The target is pyridoxamine 5'-phosphate oxidase from Actinomycetes.

Target sequence: MIDVLASPVAQSLLHSRIPARLGYLDPAGAPRVVPVWFHWDGTHIVLGTFPRSSKLKALRDGSLVAVSIDSETYPYQGLQLRGPVTLTPTAGLVPEYVTAARRYLDPAEADQFLSRLGDRPMVRITLHVQHAHLLDMRA

Starting minibinder: SPVADLVFFARFFADNPKRYGAAPTALQQMSGDPDDARRAIEVLRREGRPNDEIAIRIVEAVLRLLQ

Backbone model:
Amino acid sequence: MIDVLASPVAQSLLHSRIPARLGYLDPAGAPRVVPVWFHWDGTHIVLGTFPRSSKLKALRDGSLVAVSIDSETYPYQGLQLRGPVTLTPTAGLVPEYVTAARRYLDPAEADQFLSRLGDRPMVRITLHVQHAHLLDMRA
Amino acid sequence: SPVADLVFFARFFADNPKRYGAAPTALQQMSGDPDDARRAIEVLRREGRPNDEIAIRIVEAVLRLLQ
């Protein structure tokens, strides 16, 4: 584990309801930044997306991406991660996406949201963190 | 269909102000086709349910993320 990720501030951000901002290059090489729900599994940032998602037009195994998770209120803390991704198609919902939805939405709302999605196929995107930086204005 | 999904989820988020901040994040992953978002807006305008003005704003935000 990269040492900074073990810190309480980094773990607080990794378990927060703050959407990650995912940076990647589109097929034309232009940078894009989009908000995503994420799950931290103890080692990886894991996303779930759907087969028609625009990010799948650009992302391949080994694509380098960046993630930012920032508090915009005091104490103004931010976590920046970089590394390659791997993509894994799934026959049904990505389990880490289900976990994330239950963190980002209230329980009854998450159940309704997930029930409407059913068992549709998804793609798991796993970020293998090679670089991490923590900004902590409280320190 | 992708259009029906966008209409349904836009209304789902529009029904509760606490959900508004999550809506563009959740929905932009469901389609990469701006035409799906445009068609969803047309459906919402045509049907005109009480919260559909909020749902339209949500889909408009998704459309901007897709472009």

All structures and outcomes described here are predicted by a model rather than measured in an experiment.

## Mutant 1: Q28Y and Q29E

With Q28Y and Q29E in the binder's second helix, predicted binding is stronger. Y28 keeps the contact with target V34 and reaches S54, but loses a hydrogen bond to the P35 backbone. Q29 bonded to the backbone of target G48; E29 instead hydrogen-bonds to T49, lies against F50 and forms a salt bridge with K55. That charge pairing plausibly helps, although neither mutation is tested alone. The pair becomes the baseline.

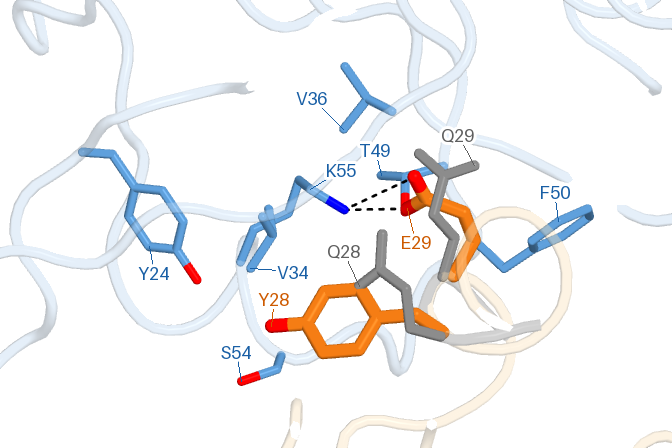
Q28Y and Q29E near target V34, T49, F50, S54 and K55, with old side chains gray, new ones orange and target residues blue. Each close-up shows one of several predicted models, with close polar atoms joined by dashes; the description keeps to bonds found in a majority of the models.

## Mutant 2: N16R

The loop mutation N16R strengthens the modelled interaction. N16 hydrogen-bonded to target E109, whereas the longer arginine rests along E109 and hydrogen-bonds to Q112. Its extra reach may be the advantage. R16 joins the baseline.

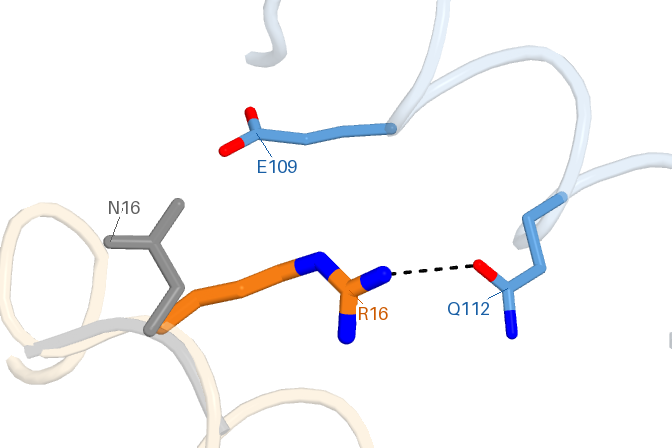
N16R with target E109 and Q112.

## Mutant 3: A26M and E29V

Combining A26M and E29V in the second helix makes predicted binding much weaker. A26 touched target W37 and F113, but methionine retains only W37. Valine stays against target F50 yet cannot bond to T49 or K55. Either mutation could be responsible, and both are dropped.

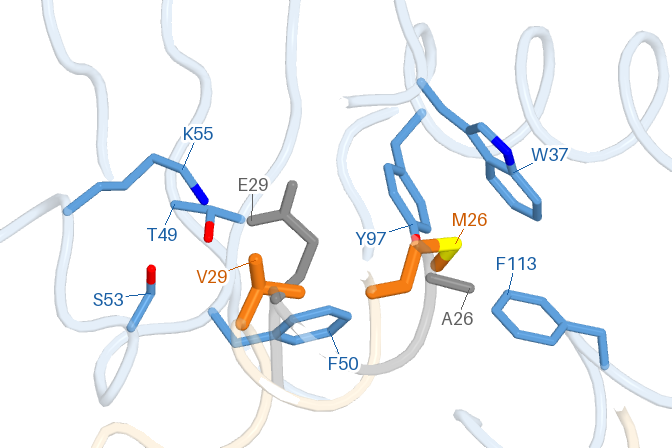
A26M and E29V among target W37, T49, F50, K55 and F113.

## Mutant 4: S31H and L66Y

The mutant carrying S31H, in a loop, and L66Y, in the last helix, is expected to be a weaker binder. S31 only grazed target R52 and S53, and L66 grazed R32 and S54. Neither new ring finds a lasting partner, while neighboring binder residues G32 and L65 lose target K57 and P35, respectively. Added bulk may disturb this edge. The baseline stands.

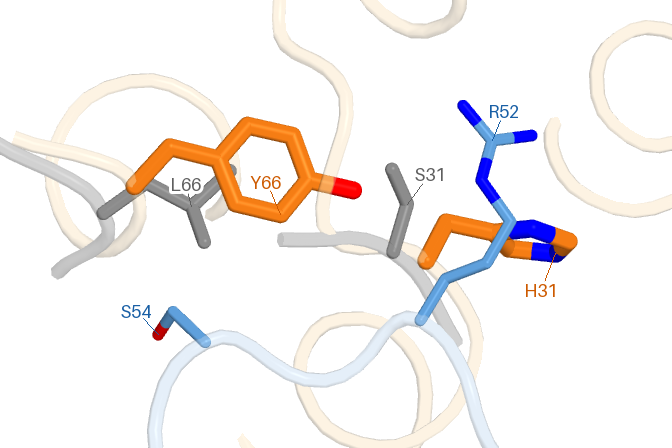
S31H and L66Y with target R52 and S54.

## Mutant 5: A26G

A26G weakens the modelled interaction. Removing the methyl group removes this position's contacts with target W37 and F113, and binder M30 also leaves F113. Alanine probably fills a small space beside these rings, and glycine may loosen the helix too. A26 stays.

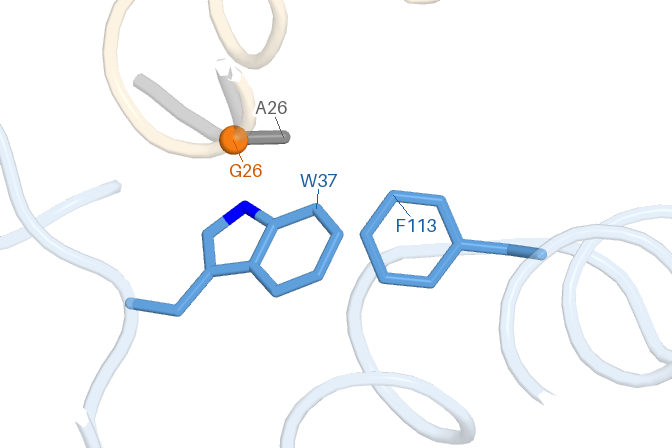
A26G beside target W37 and F113.

## Mutant 6: F9I

Predicted binding is weaker with F9I, in the first helix. The phenylalanine spans target F113, R116 and L117, while isoleucine reaches only F113. Hydrophobicity alone seems insufficient without the ring's broad surface, so the baseline keeps F9.

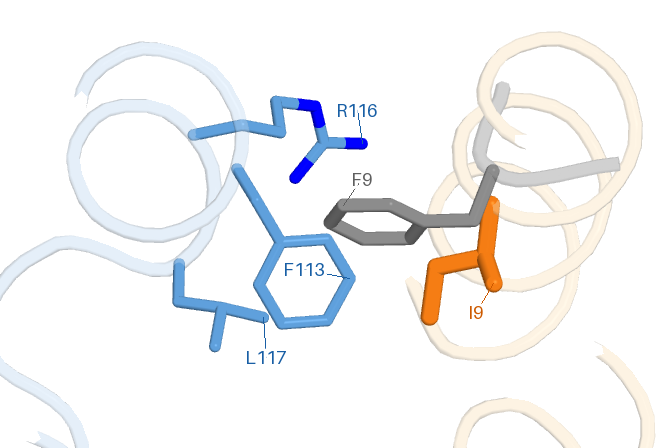
F9I facing target F113, R116 and L117.

## Mutant 7: F8D and G32F

Together, F8D in the first helix and G32F in a loop give a much weaker modelled interaction. D8 replaces ring contact with a salt bridge to target R116, but binder D5 loses its own bridge to that arginine. G32 used its backbone to hydrogen-bond with target R52 and K57, and F32 holds neither. The loop may need glycine's flexibility, though the pair leaves the cause uncertain. Neither is kept.

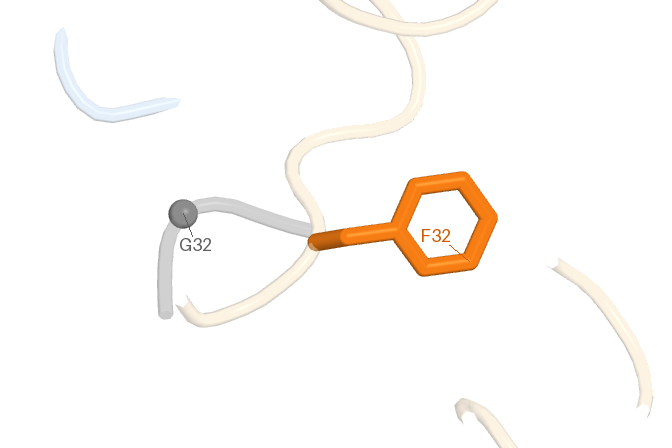
G32F, with the old binder laid onto the new pose and no target residue close enough to draw.

## Mutant 8: E29R

The charge reversal E29R is expected to be a much weaker binder. Arginine hydrogen-bonds to the backbone of target G48, but gives up T49 and F50 and puts a positive charge near K55. Repulsion in place of a salt bridge likely explains much of the loss. E29 remains.

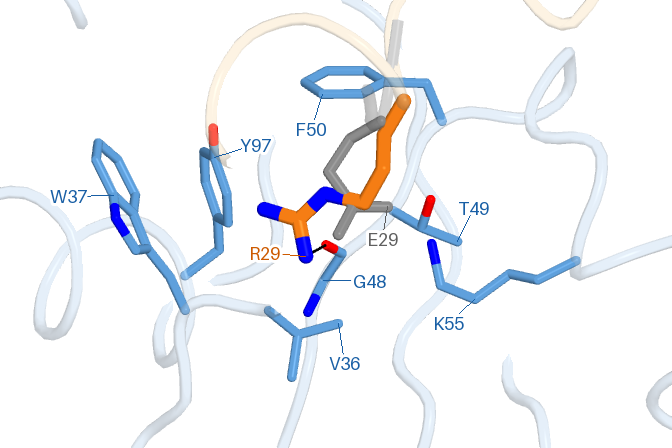
E29R near target G48, T49, F50 and K55.

## Mutant 9: F8I

F8I leaves predicted binding about the same. Isoleucine only brushes target R116, where the ring made fuller contact, and binder D5 loses its bridge to R116. Binder F12 now meets that arginine, perhaps compensating. The baseline does not change.

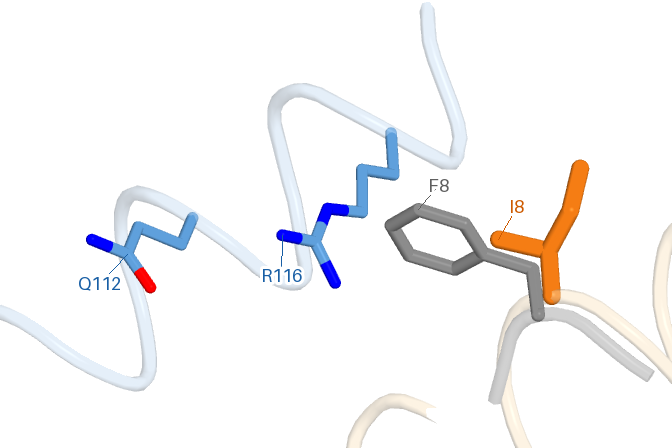
F8I with target Q112 and R116.

## Mutant 10: F12T

With F12T, in the first helix, the modelled interaction gets much weaker. F12 covers target E109, Q112 and F113, but the small, polar threonine touches only Q112. Binder R16 also loses its hydrogen bond to Q112, suggesting that the ring supports its neighbors as well as burying surface. F12 is retained.

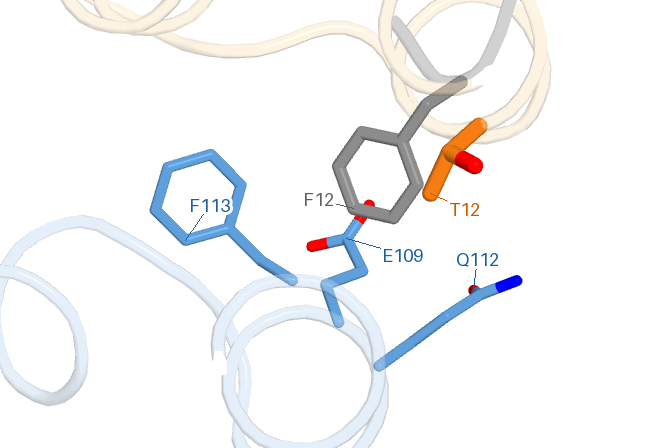
F12T against target E109, Q112 and F113.

## Mutant 11: E29Y and M30W

Predicted binding is much weaker when E29Y and M30W enter the second helix. Y29 abandons target T49, F50 and K55 for V34 and P35. W30 keeps target F50 but exchanges F113 for L117 and R120, while binder T25 loses V36 and W37. The large rings may displace the helix, although their effects cannot be separated. Both are discarded.

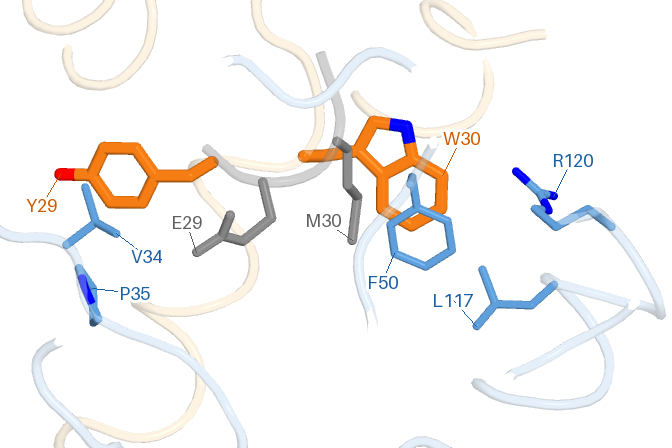
E29Y and M30W with target V34, P35, F50, L117 and R120, the old binder laid onto the new pose.

## Mutant 12: F9E

F9E is expected to be a weaker binder. Glutamate still touches target F113 and forms a salt bridge with R116, but loses L117. As with isoleucine, reduced coverage of this largely nonpolar patch is a likely cause, and the new charge pair does not offset it. The baseline holds.

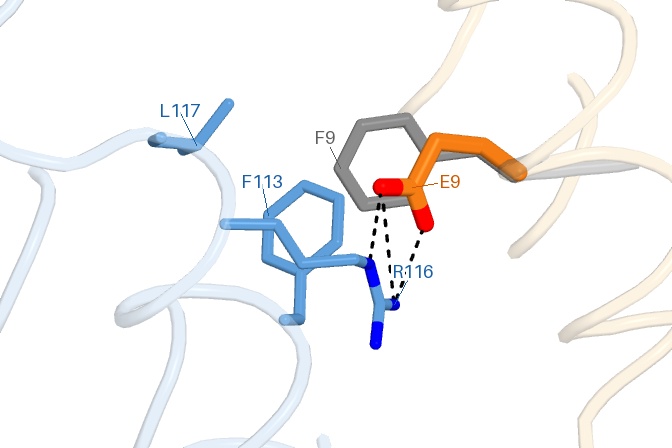
F9E beside target F113, R116 and L117.

## Mutant 13: A4G and F8L

The first-helix pair A4G and F8L makes little difference to predicted binding. Glycine gives up alanine's marginal contact with target R116, while leucine lies against R116 as F8 did. Again, binder F12 gains this arginine and D5 loses it. Position 8 apparently need not be aromatic, but neither mutation is adopted.

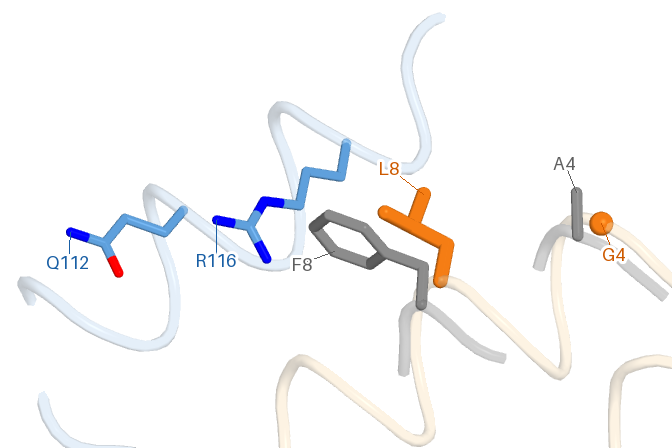
A4G and F8L with target Q112 and R116.

## Mutant 14: T25W

T25W, in the second helix, greatly weakens the modelled interaction. Threonine sits against target P35, V36 and W37. Tryptophan touches V34 and P35 instead, and binder A26 loses W37 as well. The large ring probably cannot fit where the helix meets this strand. T25 stays.

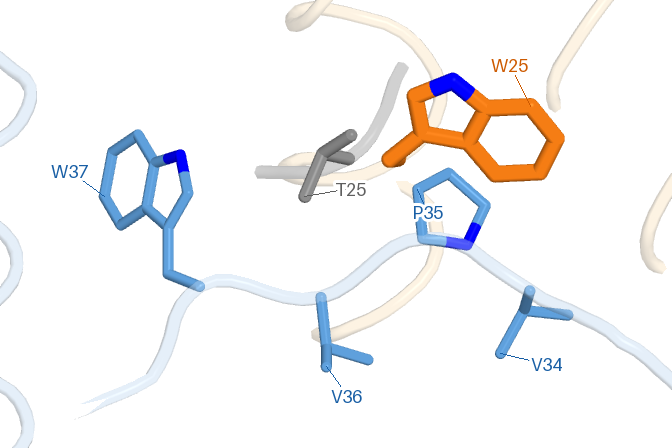
T25W along target V34, P35, V36 and W37.

## Mutant 15: A26F and Q67T

Pairing A26F with the C-terminal mutation Q67T yields weaker predicted binding. F26 keeps target F113 and reaches F50 and L117, but loses W37, and binder M30 leaves F113. T67 lacks the backbone hydrogen bond that Q67 made to target R32. Crowding at position 26 would fit the methionine result, though both involve a second mutation. The baseline is unchanged.

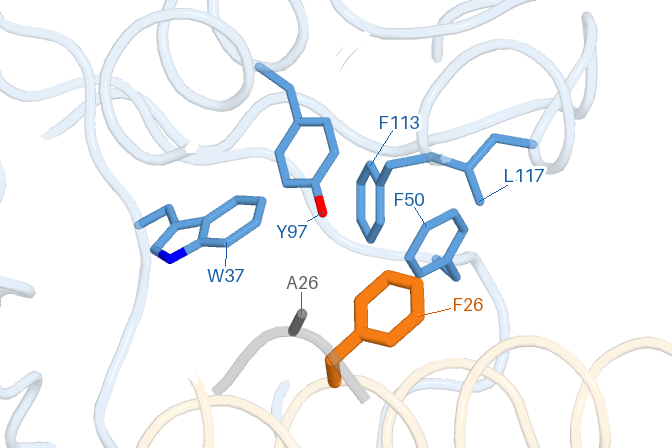
A26F among target W37, F50, F113 and L117.

## Mutant 16: A22L

A22L, in the second helix, is expected to be a stronger binder. Alanine merely skimmed target W37, whereas leucine extends to P19 and Y104. Burying nonpolar surface there probably outweighs the lost contact between binder Y28 and target S54. L22 enters the baseline.

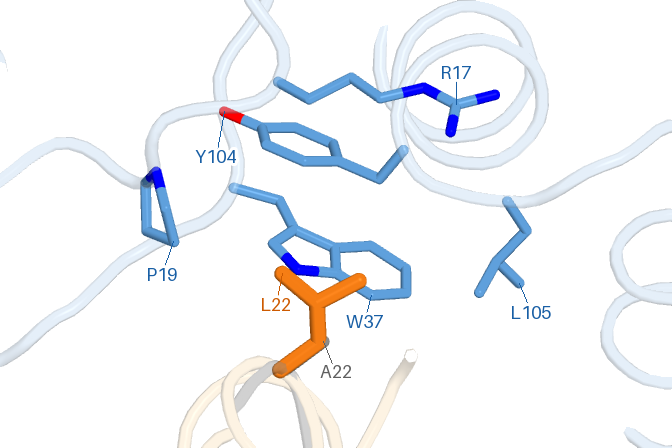
A22L near target P19, W37 and Y104.

## Mutant 17: D36P

The modelled interaction is essentially unchanged by D36P, in the third helix. Proline removes a salt bridge to target R52, and binder G32 loses its bond to K57, while S31 gains a backbone hydrogen bond with target S54. The bridge may be dispensable, or the new bond may compensate. D36 is kept.

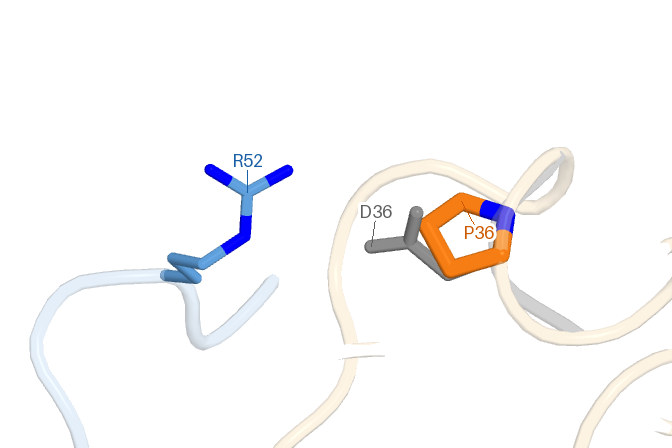
D36P with target R52.

## Mutant 18: A4K

With A4K, predicted binding is neither clearly stronger nor weaker. Like alanine, lysine has only glancing contact with target R116, so this position seems too peripheral for the added charge to matter. The mutation is not carried forward.

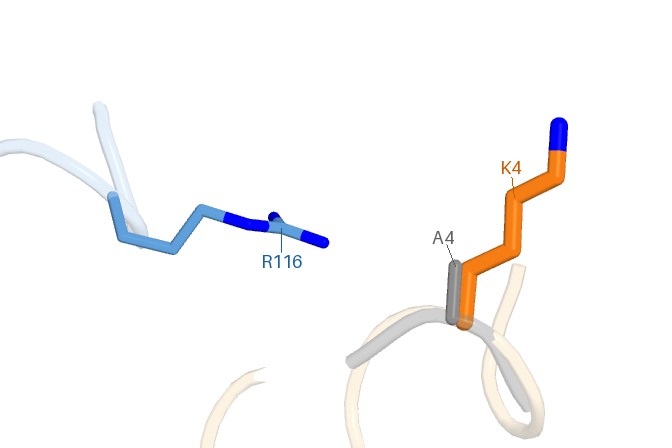
A4K near target R116.

## What the predictions favor

The best design is mutant 16, which carries N16R, A22L, Q28Y and Q29E. It has a confidently modelled interface and is expected to be a much stronger binder than the starting design.

Final sequence: SPVADLVFFARFFADRPKRYGLAPTALYEMSGDPDDARRAIEVLRREGRPNDEIAIRIVEAVLRLLQ

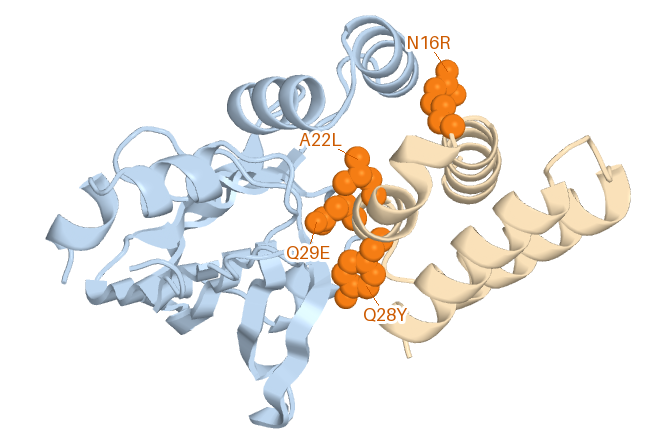
The final complex, with the target pale blue, the binder pale orange and side chains that differ from the start as orange spheres.

The predictions favor broad aromatic side chains at binder positions 9 and 12, covering the target helix around F113. Nearby, a long arginine at 16 reaches target E109 and Q112. The binder's second helix needs matched sizes: leucine at 22 to reach target P19 and Y104, compact threonine at 25 against P35 through W37, and alanine at 26 beside W37 and F113. Position 29 favors glutamate, facing target T49 and K55. Tyrosine at 28 accompanies it, though its own contribution is unknown.

Binder positions 4 and 36 tolerate the changes tried, and 8 accepts other hydrophobic residues. The models argue against replacing the rings at 9 or 12 with smaller side chains, putting a large ring at 25, removing the side chain at 26, or placing positive charge near target K55. With less certainty, because the mutations came in pairs, they also discourage extra bulk at 26 or 30 and in the loop at 31 and 32, whose backbone meets target R52 and K57.